# Fitting a nanobody to ribose-5-phosphate isomerase

A protein surface that mixes greasy and charged side chains asks two things of a binder: cover the hydrocarbon, and compensate any polar group cut off from water. This site on ribose-5-phosphate isomerase from Aerococcaceae posed that problem, with isoleucines lying among glutamates, lysines and other polar residues across a set of strands and the neighbouring helix and loops.

The target sequence: MKLIDVTNSHSDLVTRQLENTDSHSVRVYSVGPCTVIYTIANTHQNIIIINKTRPVRQREIDFVLGKLLPDTNVDELETIKGDNFIQFELKN

The starting nanobody (VHH), 121 residues long: QLQLVESGGGLVQAGGSMRLSCAASGTGIILPMGWHRQAPGKQRELVARISLSTTYYDDSVKGRFTISRDNTKNTVYLQMNSLKVEDTAVYYCAADVIVSEGGEYYPQDYWGQGTQVTVSS

This is the structural model for those sequences.
Amino acid sequence: MKLIDVTNSHSDLVTRQLENTDSHSVRVYSVGPCTVIYTIANTHQNIIIINKTRPVRQREIDFVLGKLLPDTNVDELETIKGDNFIQFELKN
Amino acid sequence: QLQLVESGGGLVQAGGSMRLSCAASGTGIILPMGWHRQAPGKQRELVARISLSTTYYDDSVKGRFTISRDNTKNTVYLQMNSLKVEDTAVYYCAADVIVSEGGEYYPQDYWGQGTQVTVSS
């Protein structure tokens, strides 16, 4: 699996997210069939992993968190899980 | 389609307390939820915002208002204590939601209908 930066092909999403939050960085990645939205704000970091057609797999979660939050225990994360996405948030 | 349903509001004496609730129902990936208010003749202003657990407050309400979120119910609450006449306003629940349309993801703002809070002296 590779974390491929596709932020430039999501410029409308990035622009709206930066304008509507206290965020200072928004990156979008492709990881196989998944889209990853990584937001860094003054008060937190947020990661959303999305698959359009199926639930997000644990190995995809582990890969993304290992790359973007390598020094973070999963117990430090607030988590919301939907049918086709999972969202994590780390307080700064 | 996301819907925001507000409850609470009404008349309260200065120094009193009130709790507002906002339940989000529908589909979408919900980013921060929050409360805004609009006093007569003034522009709408942010009061408080919460991500999954990280909070922000306007300086005028810090120490008096508390925002919280029940992620299992997708419901956000605003506990308002030590209310002042200047807190009188219409309070709106808002959510930023990531939607998918035509294969693209983009944020969409959703707003409740508003609930009147009136603080009398």
């Amino acid at each position: 699996m590779k974390l491929i930066d596709v932020t430039n092909s999501h410029s409308d999403l990035v622009t709206r997210q930066l304008e509507n939050t206290d965020s200072h960085s928004v990156r979008v990645y492709s990881v196989g069939p998944c889209t990853v939205i990584y937001t860094i704000a003054n008060t937190h970091q947020n990661i959303i992993i999305i698959n359009k057609t199926r639930p997000v797999r644990q190995r995809e979660i582990d890969f993304v968190l290992g790359k973007l939050l390598p020094d973070t225990n999963v117990d430090e994360l607030e988590t919301i899980k939907g049918d086709n996405f999972i969202q994590f948030e780390l307080k700064n | 389609q996301l819907q925001l349903v507000e409850s609470g509001g009404g008349l309260v004496q200065a120094g009193g307390s009130m709790r507002l609730s906002c339940a989000a129902s529908g589909t979408g990936i919900i980013l921060p939820m929050g409360w805004h208010r609009q006093a007569p003749g003034k522009q709408r202003e942010l009061v408080a915002r919460i991500s999954l657990s990280t909070t922000y407050y306007d300086d005028s309400v810090k120490g008096r208002f508390t925002i919280s979120r029940d992620n299992t119910k997708n419901t956000v609450y605003l506990q308002m204590n030590s209310l002042k006449v200047e807190d009188t306003a219409v309070y709106y629940c808002a959510a930023d939601v990531i939607v998918s349309e035509g294969g693209e993801y983009y944020p969409q703002d959703y707003w409740g209908q508003g609930t009147q809070v009136t603080v009398s002296s």

Nothing was measured in a lab; every structure and outcome was a computer prediction. Residues are numbered sequentially along each chain, not by an antibody scheme.

At the start, all three binding loops met the target. In CDR1, I29 rested on target I48, I50 and F85. CDR2 lay along the strands around target I80 and E89, and CDR3 stretched from target K52 to the helix bearing L13 and R16. Each variant made one or two swaps in the running best, initially this design, and was compared with it.

1. Carrying R49P and S51G, the nanobody was predicted to be a weaker binder than the running best. In CDR2, R49 had hydrogen-bonded to the backbone of target N20, and S51 to target E89. The variant could not be placed reliably. Both swaps removed bonding groups and may have disturbed the loop's shape, but their effects could not be separated.

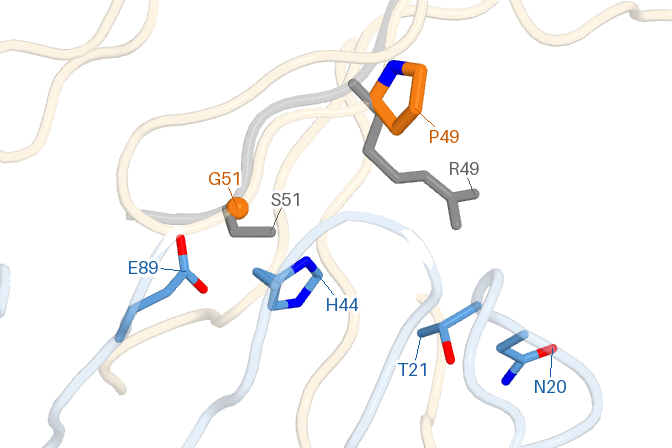
R49P and S51G laid onto the earlier design's pose near target N20 and E89, with old side chains gray, new ones orange and target residues blue. Dashes in these pictures mark polar contacts in a single prediction; some don't hold up in repeat predictions, and the text doesn't count them.

2. With P107Q, the binder was predicted to grip the target better. The CDR3 proline had leaned on L13 and R16 of the target helix, whereas glutamine lay against R16 and Q17. A longer, more flexible residue may have followed the helix surface more comfortably. The swap was carried forward.

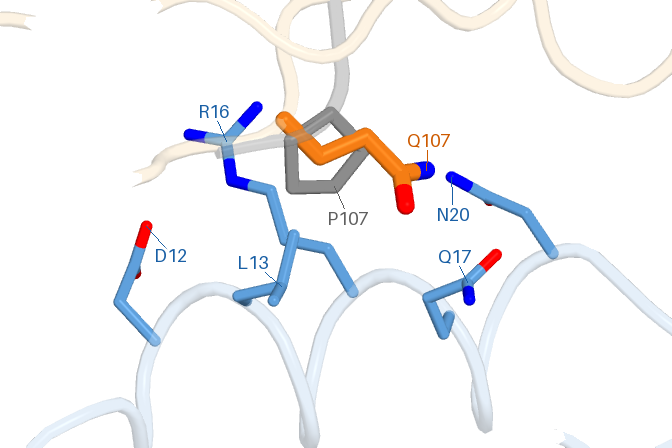
P107Q beside target L13, R16 and Q17.

3. I29F with R49G amounted to a probable large impairment in the model. I29 had occupied the hydrophobic patch of target I48, I50 and F85, while R49 had bonded to target N20. No dependable pose emerged. The ring may have fitted badly, or glycine may have loosened CDR2.

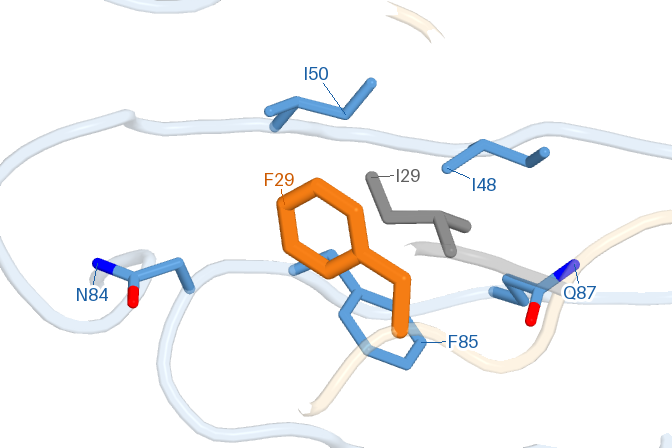
I29F among target I48, I50 and F85.

4. From what the model said, L31Y and P32Y together likely enhanced binding. Both original CDR1 residues had only grazed the target. Now Y31 settled against target T39 and N46, while Y32 met target T21 and H44 and hydrogen-bonded to D22. Tyrosine offers a broad ring tipped with a hydroxyl, which plausibly suited this polar area. Both swaps were kept.

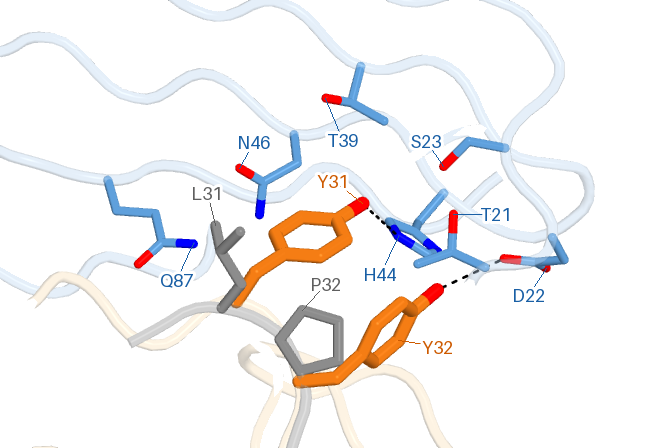
L31Y and P32Y with target T21, D22, T39, H44 and N46.

5. Next came Q107L, and the predicted call was enhanced binding. In the running best, glutamine lay against target R16 alone. Leucine covered R16 and Q17, and its backbone hydrogen-bonded to R16. Elsewhere, binder I98 shifted from target L13 to I37. Long polar side chains have hydrocarbon stems, which may have given leucine a good resting place. L107 joined the running best.

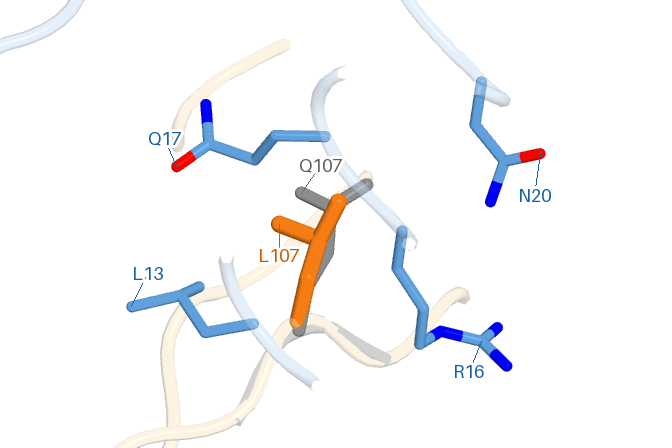
Q107L next to target R16 and Q17.

6. In summary, T54Y with L107E was a predicted setback. T54 in CDR2 had touched target H44 and bonded to E89 through both backbone and side chain; tyrosine traded these for contact with target K91. E107 stayed on target R16 and Q17 and bonded to the Q17 backbone, but formed no salt bridge with the arginine. Either swap could have been responsible.

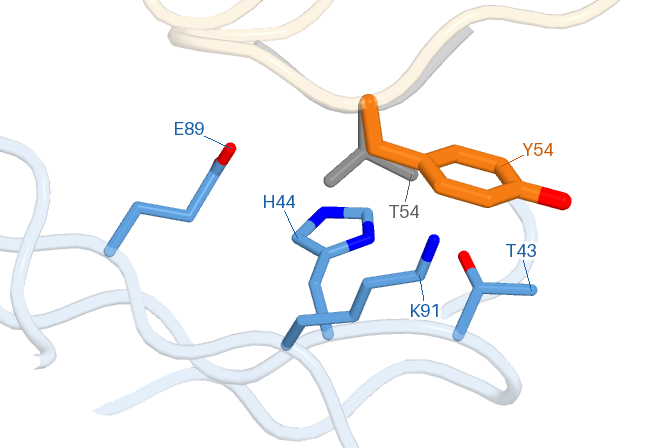
T54Y near target H44, E89 and K91.

7. Carrying L52N, the nanobody was predicted to be a far weaker binder. This CDR2 leucine had nestled among target E78, T79, I80, Q87, F88 and E89. Asparagine preserved the backbone hydrogen bond to E89 and added a bond to the E78 backbone, yet lost T79, Q87 and F88. The new polar link apparently could not replace leucine's nonpolar fit.

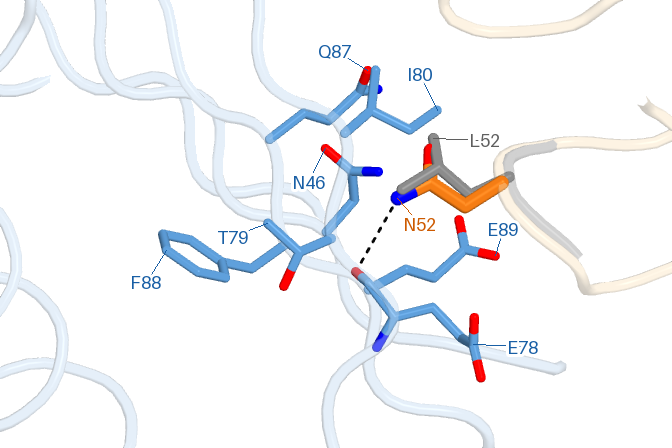
L52N amid target E78, I80, Q87 and E89.

8. With D96N and S100D in CDR3, the binder was expected to grip better. Position 96 only brushed the target before and after. At 100, serine's hydrogen bond to target K52 became a salt bridge, a plausible source of the gain, though neither swap was tested alone. Binder I30 also gained a backbone bond to target Q87, while binder D109 lost its salt bridge to target R16. Both swaps were retained.

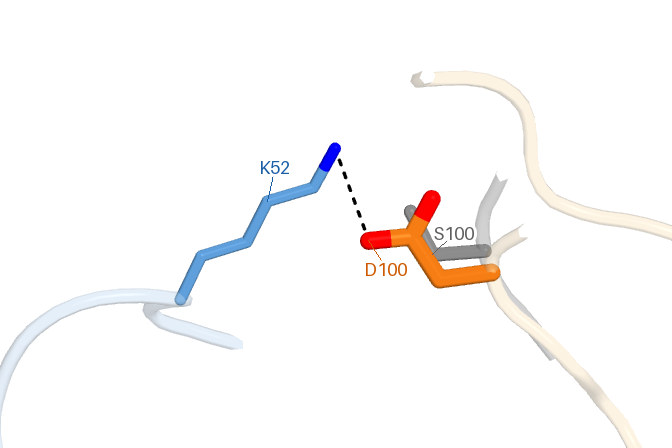
S100D and target K52.

9. Y32P with L52G registered in the model as a probable severe impairment. The pair removed the tyrosine bonded to target D22 and the leucine seated by target I80, and the binder's position became uncertain. Stripping side chains from two loops at once may have left too little to hold it in place.

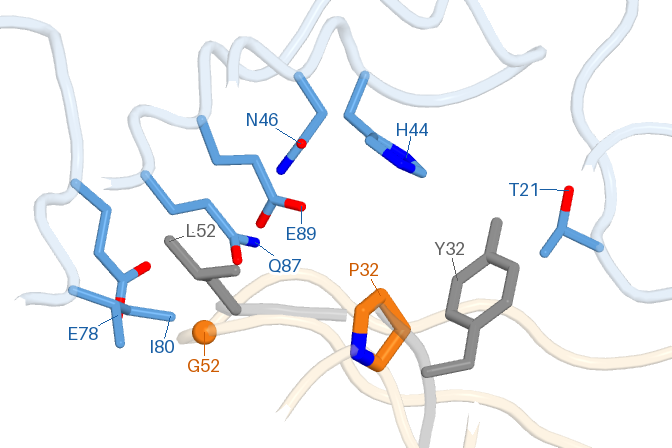
Y32P and L52G with target T21, H44, I80 and E89.

10. According to the model, L52G alone likely diminished binding by a wide margin. Glycine kept the backbone bond to target E89 but none of leucine's packing, and neighbouring binder S53 switched its hydrogen bonds from target E89 to E78. The leucine therefore seemed both to cover the surface and to help position the loop.

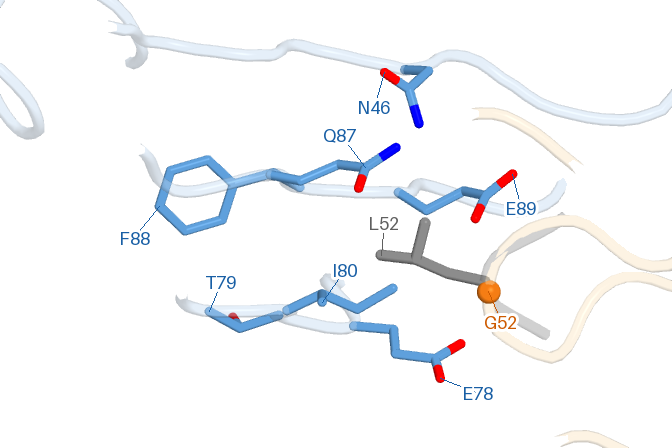
L52G beside target E78, I80, Q87 and E89.

11. For E101R with Y106V, the predicted call was enhanced binding. Neither residue at CDR3 position 101 held a lasting contact, and valine at 106 merely skimmed target D12 and L13, much as tyrosine had skimmed L13. Elsewhere, binder Y31 gained packing against target H44, and binder T54 met target K91 while losing its bonds to E89. These shifts did not clearly explain the gain. Both swaps were carried forward.

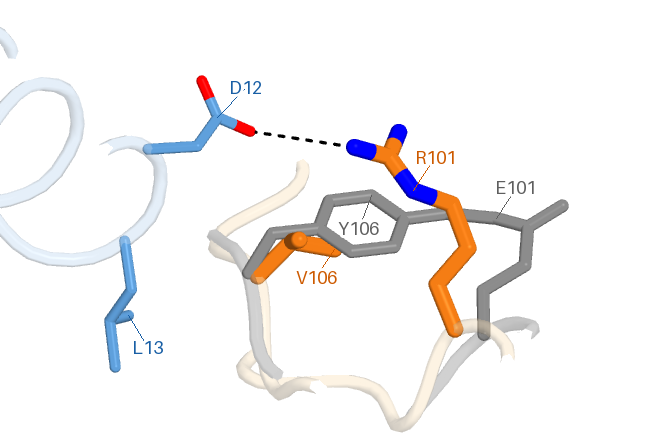
E101R and Y106V, shown with target D12 and L13.

12. The computed verdict on L52Y was a large setback. Tyrosine reached most of leucine's partners and bonded to the backbone of target T79, but lost target Q87 and the backbone bond to E89. In CDR1, the hydrogen bonds to target H44 and D22 also disappeared, suggesting that the bulkier ring had shifted the binder.

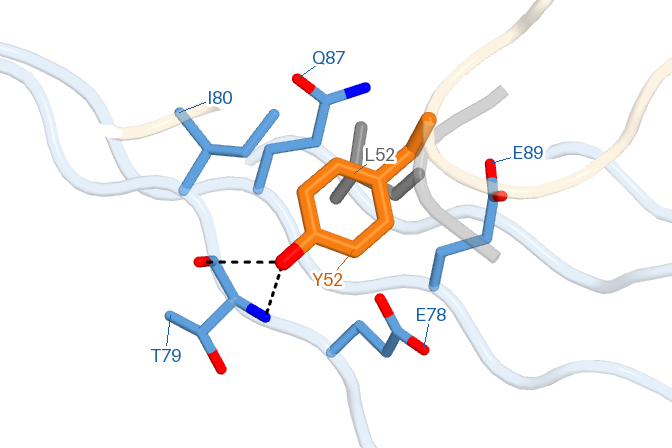
L52Y among target T79, I80, Q87 and E89.

13. Carrying R49G and G103R, the nanobody was modelled as a weaker binder. By now R49 only grazed target D22, and G103 only grazed target K52; neither replacement found a steady partner. Binder Y32, however, lost its hold on target T21 and D22. The cost may have been indirect, through loop shape, and could not be pinned on either swap.

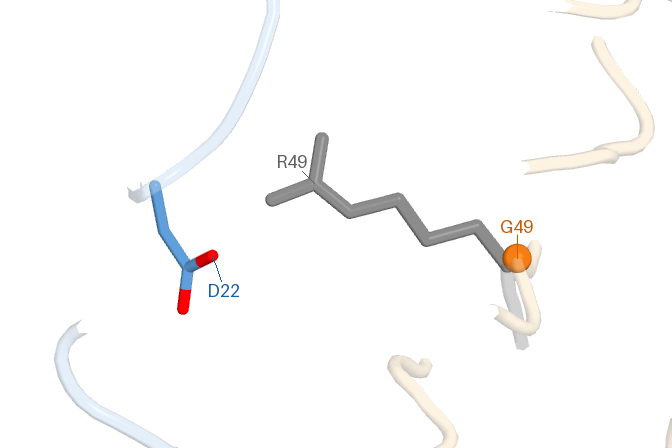
R49G near target D22.

14. With Y31M and L52S, the predicted grip was worse. Y31 had spread across target T21, T39, H44 and N46 and hydrogen-bonded to H44, whereas methionine lay against Q17 instead. Serine at 52 held on to target E89 alone. Both positions gave up coverage, so both may have contributed.

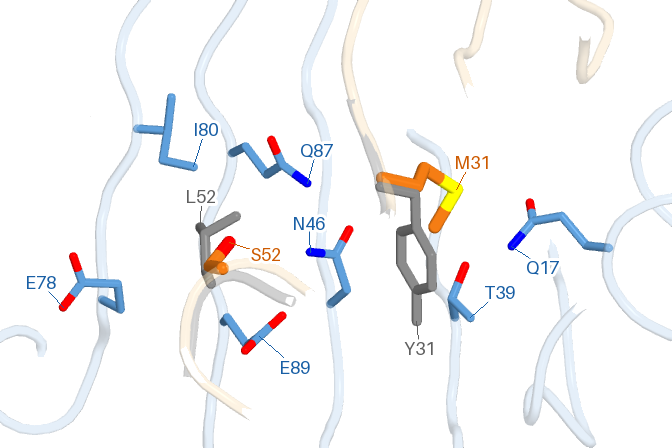
Y31M and L52S with target Q17, T39, N46, I80 and E89.

15. Y32K came out of the prediction as a probable impairment. Lysine turned tyrosine's hydrogen bond with target D22 into a salt bridge, but no longer rested on T21, and binder Y31 lost its packing against target T39 and H44. Charged groups are costly to pull out of water, and the pairing was perhaps worth less than the ring it replaced.

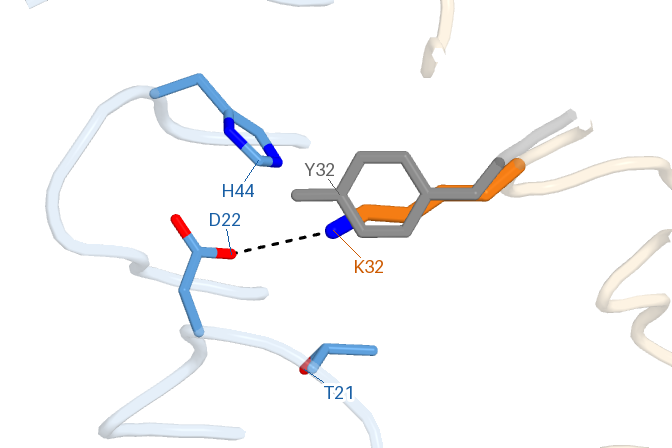
Y32K beside target T21, D22 and H44.

16. From what the model said, S51R likely diminished binding sharply. Serine had simply hydrogen-bonded to target E89. Arginine formed salt bridges with target D22 and E89 and bonded to H44, but binder Y32 lost its bond to D22, and binder Y31 its packing on T39 and H44. The long side chain may have intruded where CDR1 already fitted.

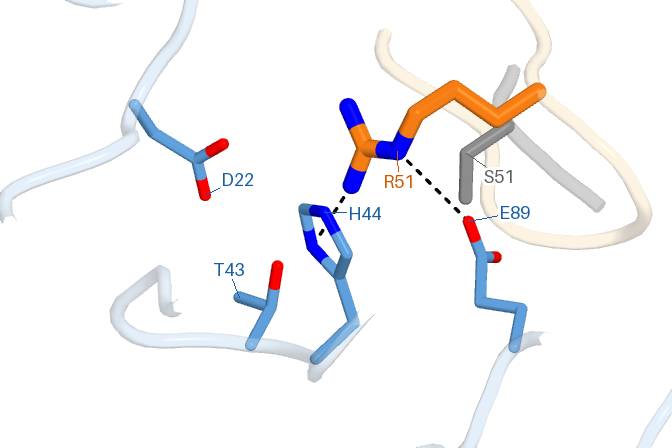
S51R with target D22, H44 and E89.

17. Y31L and L107P restored two starting residues, and the predicted call was greatly reduced binding. Leucine at 31 made only glancing contacts in place of tyrosine's packing and its bond to target H44. Proline still touched target L13, R16 and Q17, although binder I98 left target I37. The result agreed with the earlier gains at these positions without apportioning the loss.

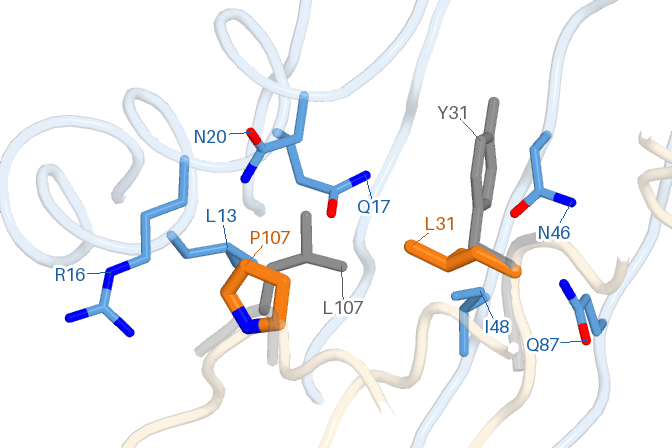
Y31L and L107P near target L13, R16, Q17 and N46.

18. In summary, L52F with Y105E was a major predicted setback. Phenylalanine kept leucine's packing partners but lost the backbone bond to target E89, as tyrosine had. In CDR3, Y105 had lain across target H10, T35, I50 and K52. Glutamate bonded to H10 and T35 and formed a salt bridge with K52, but abandoned I50. Either loss may have outweighed the new polar links.

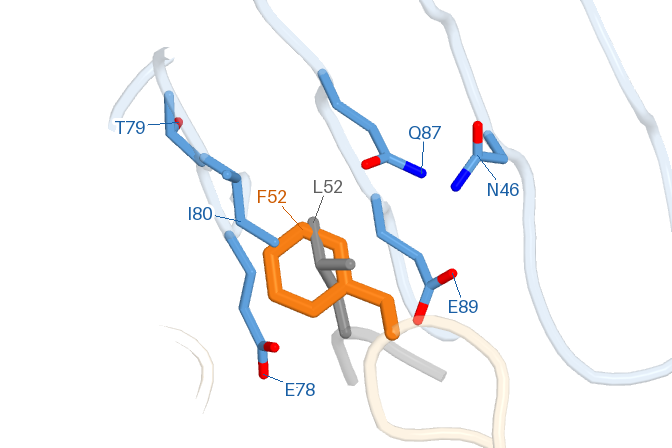
L52F amid target E78, I80, Q87 and E89.

19. Carrying I29Y and Y105W, the nanobody was predicted to be a far weaker binder. Tyrosine at 29 kept target I50 and F85 but lost I48. Tryptophan retained the partners of Y105 and added a hydrogen bond to target T35. That pattern cast suspicion on position 29, although tryptophan's extra bulk could not be ruled out.

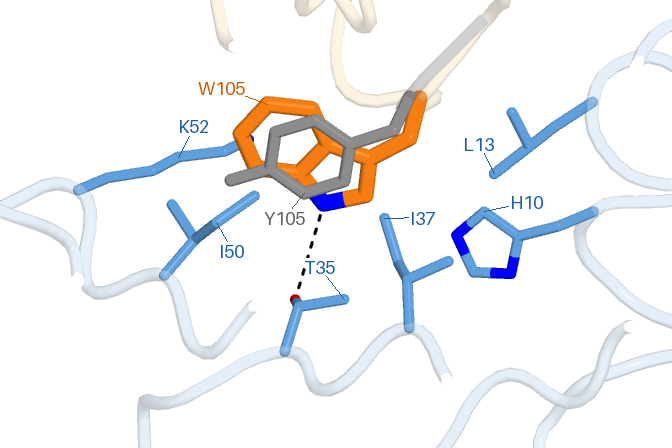
Y105W against target H10, T35, I50 and K52.

The overall best was variant 11, which combined L31Y, P32Y, D96N, S100D, E101R, Y106V and P107L. It was predicted to bind far better than the starting design, and its interface was modelled with confidence.

Its sequence: QLQLVESGGGLVQAGGSMRLSCAASGTGIIYYMGWHRQAPGKQRELVARISLSTTYYDDSVKGRFTISRDNTKNTVYLQMNSLKVEDTAVYYCAANVIVDRGGEYVLQDYWGQGTQVTVSS

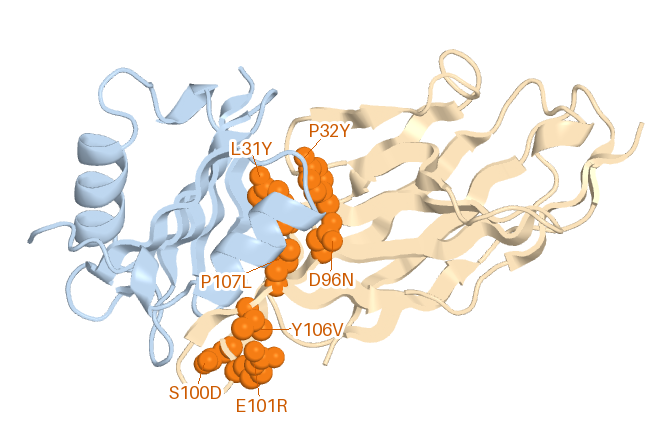
The whole final complex, with the target pale blue, the binder pale orange and side chains that differ from the start as orange spheres.

What did this target want from a binder? The predictions most clearly favored leucine at binder position 52, packed around target I80 with its backbone bonded to E89. Glycine, asparagine and tyrosine each did far worse alone. Beside it, the small hydroxyl-bearing S51, S53 and T54 supplied hydrogen bonds to target E89 and H44.

In CDR1, the favored design placed isoleucine at 29 on the target's I48, I50 and F85 patch, and tyrosines at 31 and 32 on the polar surface around target D22 and H44. In CDR3, it placed isoleucine at 98 on target I37, aspartate at 100 by target K52, tyrosine at 105 over target I50, and leucine at 107 along target R16 and Q17. The evidence for 29, 31, 100 and 105 came only from paired swaps, and 98 was never varied.

The predictions argued against arginine at binder position 51, lysine at 32, rings at 52 and, less certainly, rings at 29 or the loss of R49. They favored close-fitting side chains, and disfavored new salt bridges or hydrogen bonds that came at the expense of existing packing.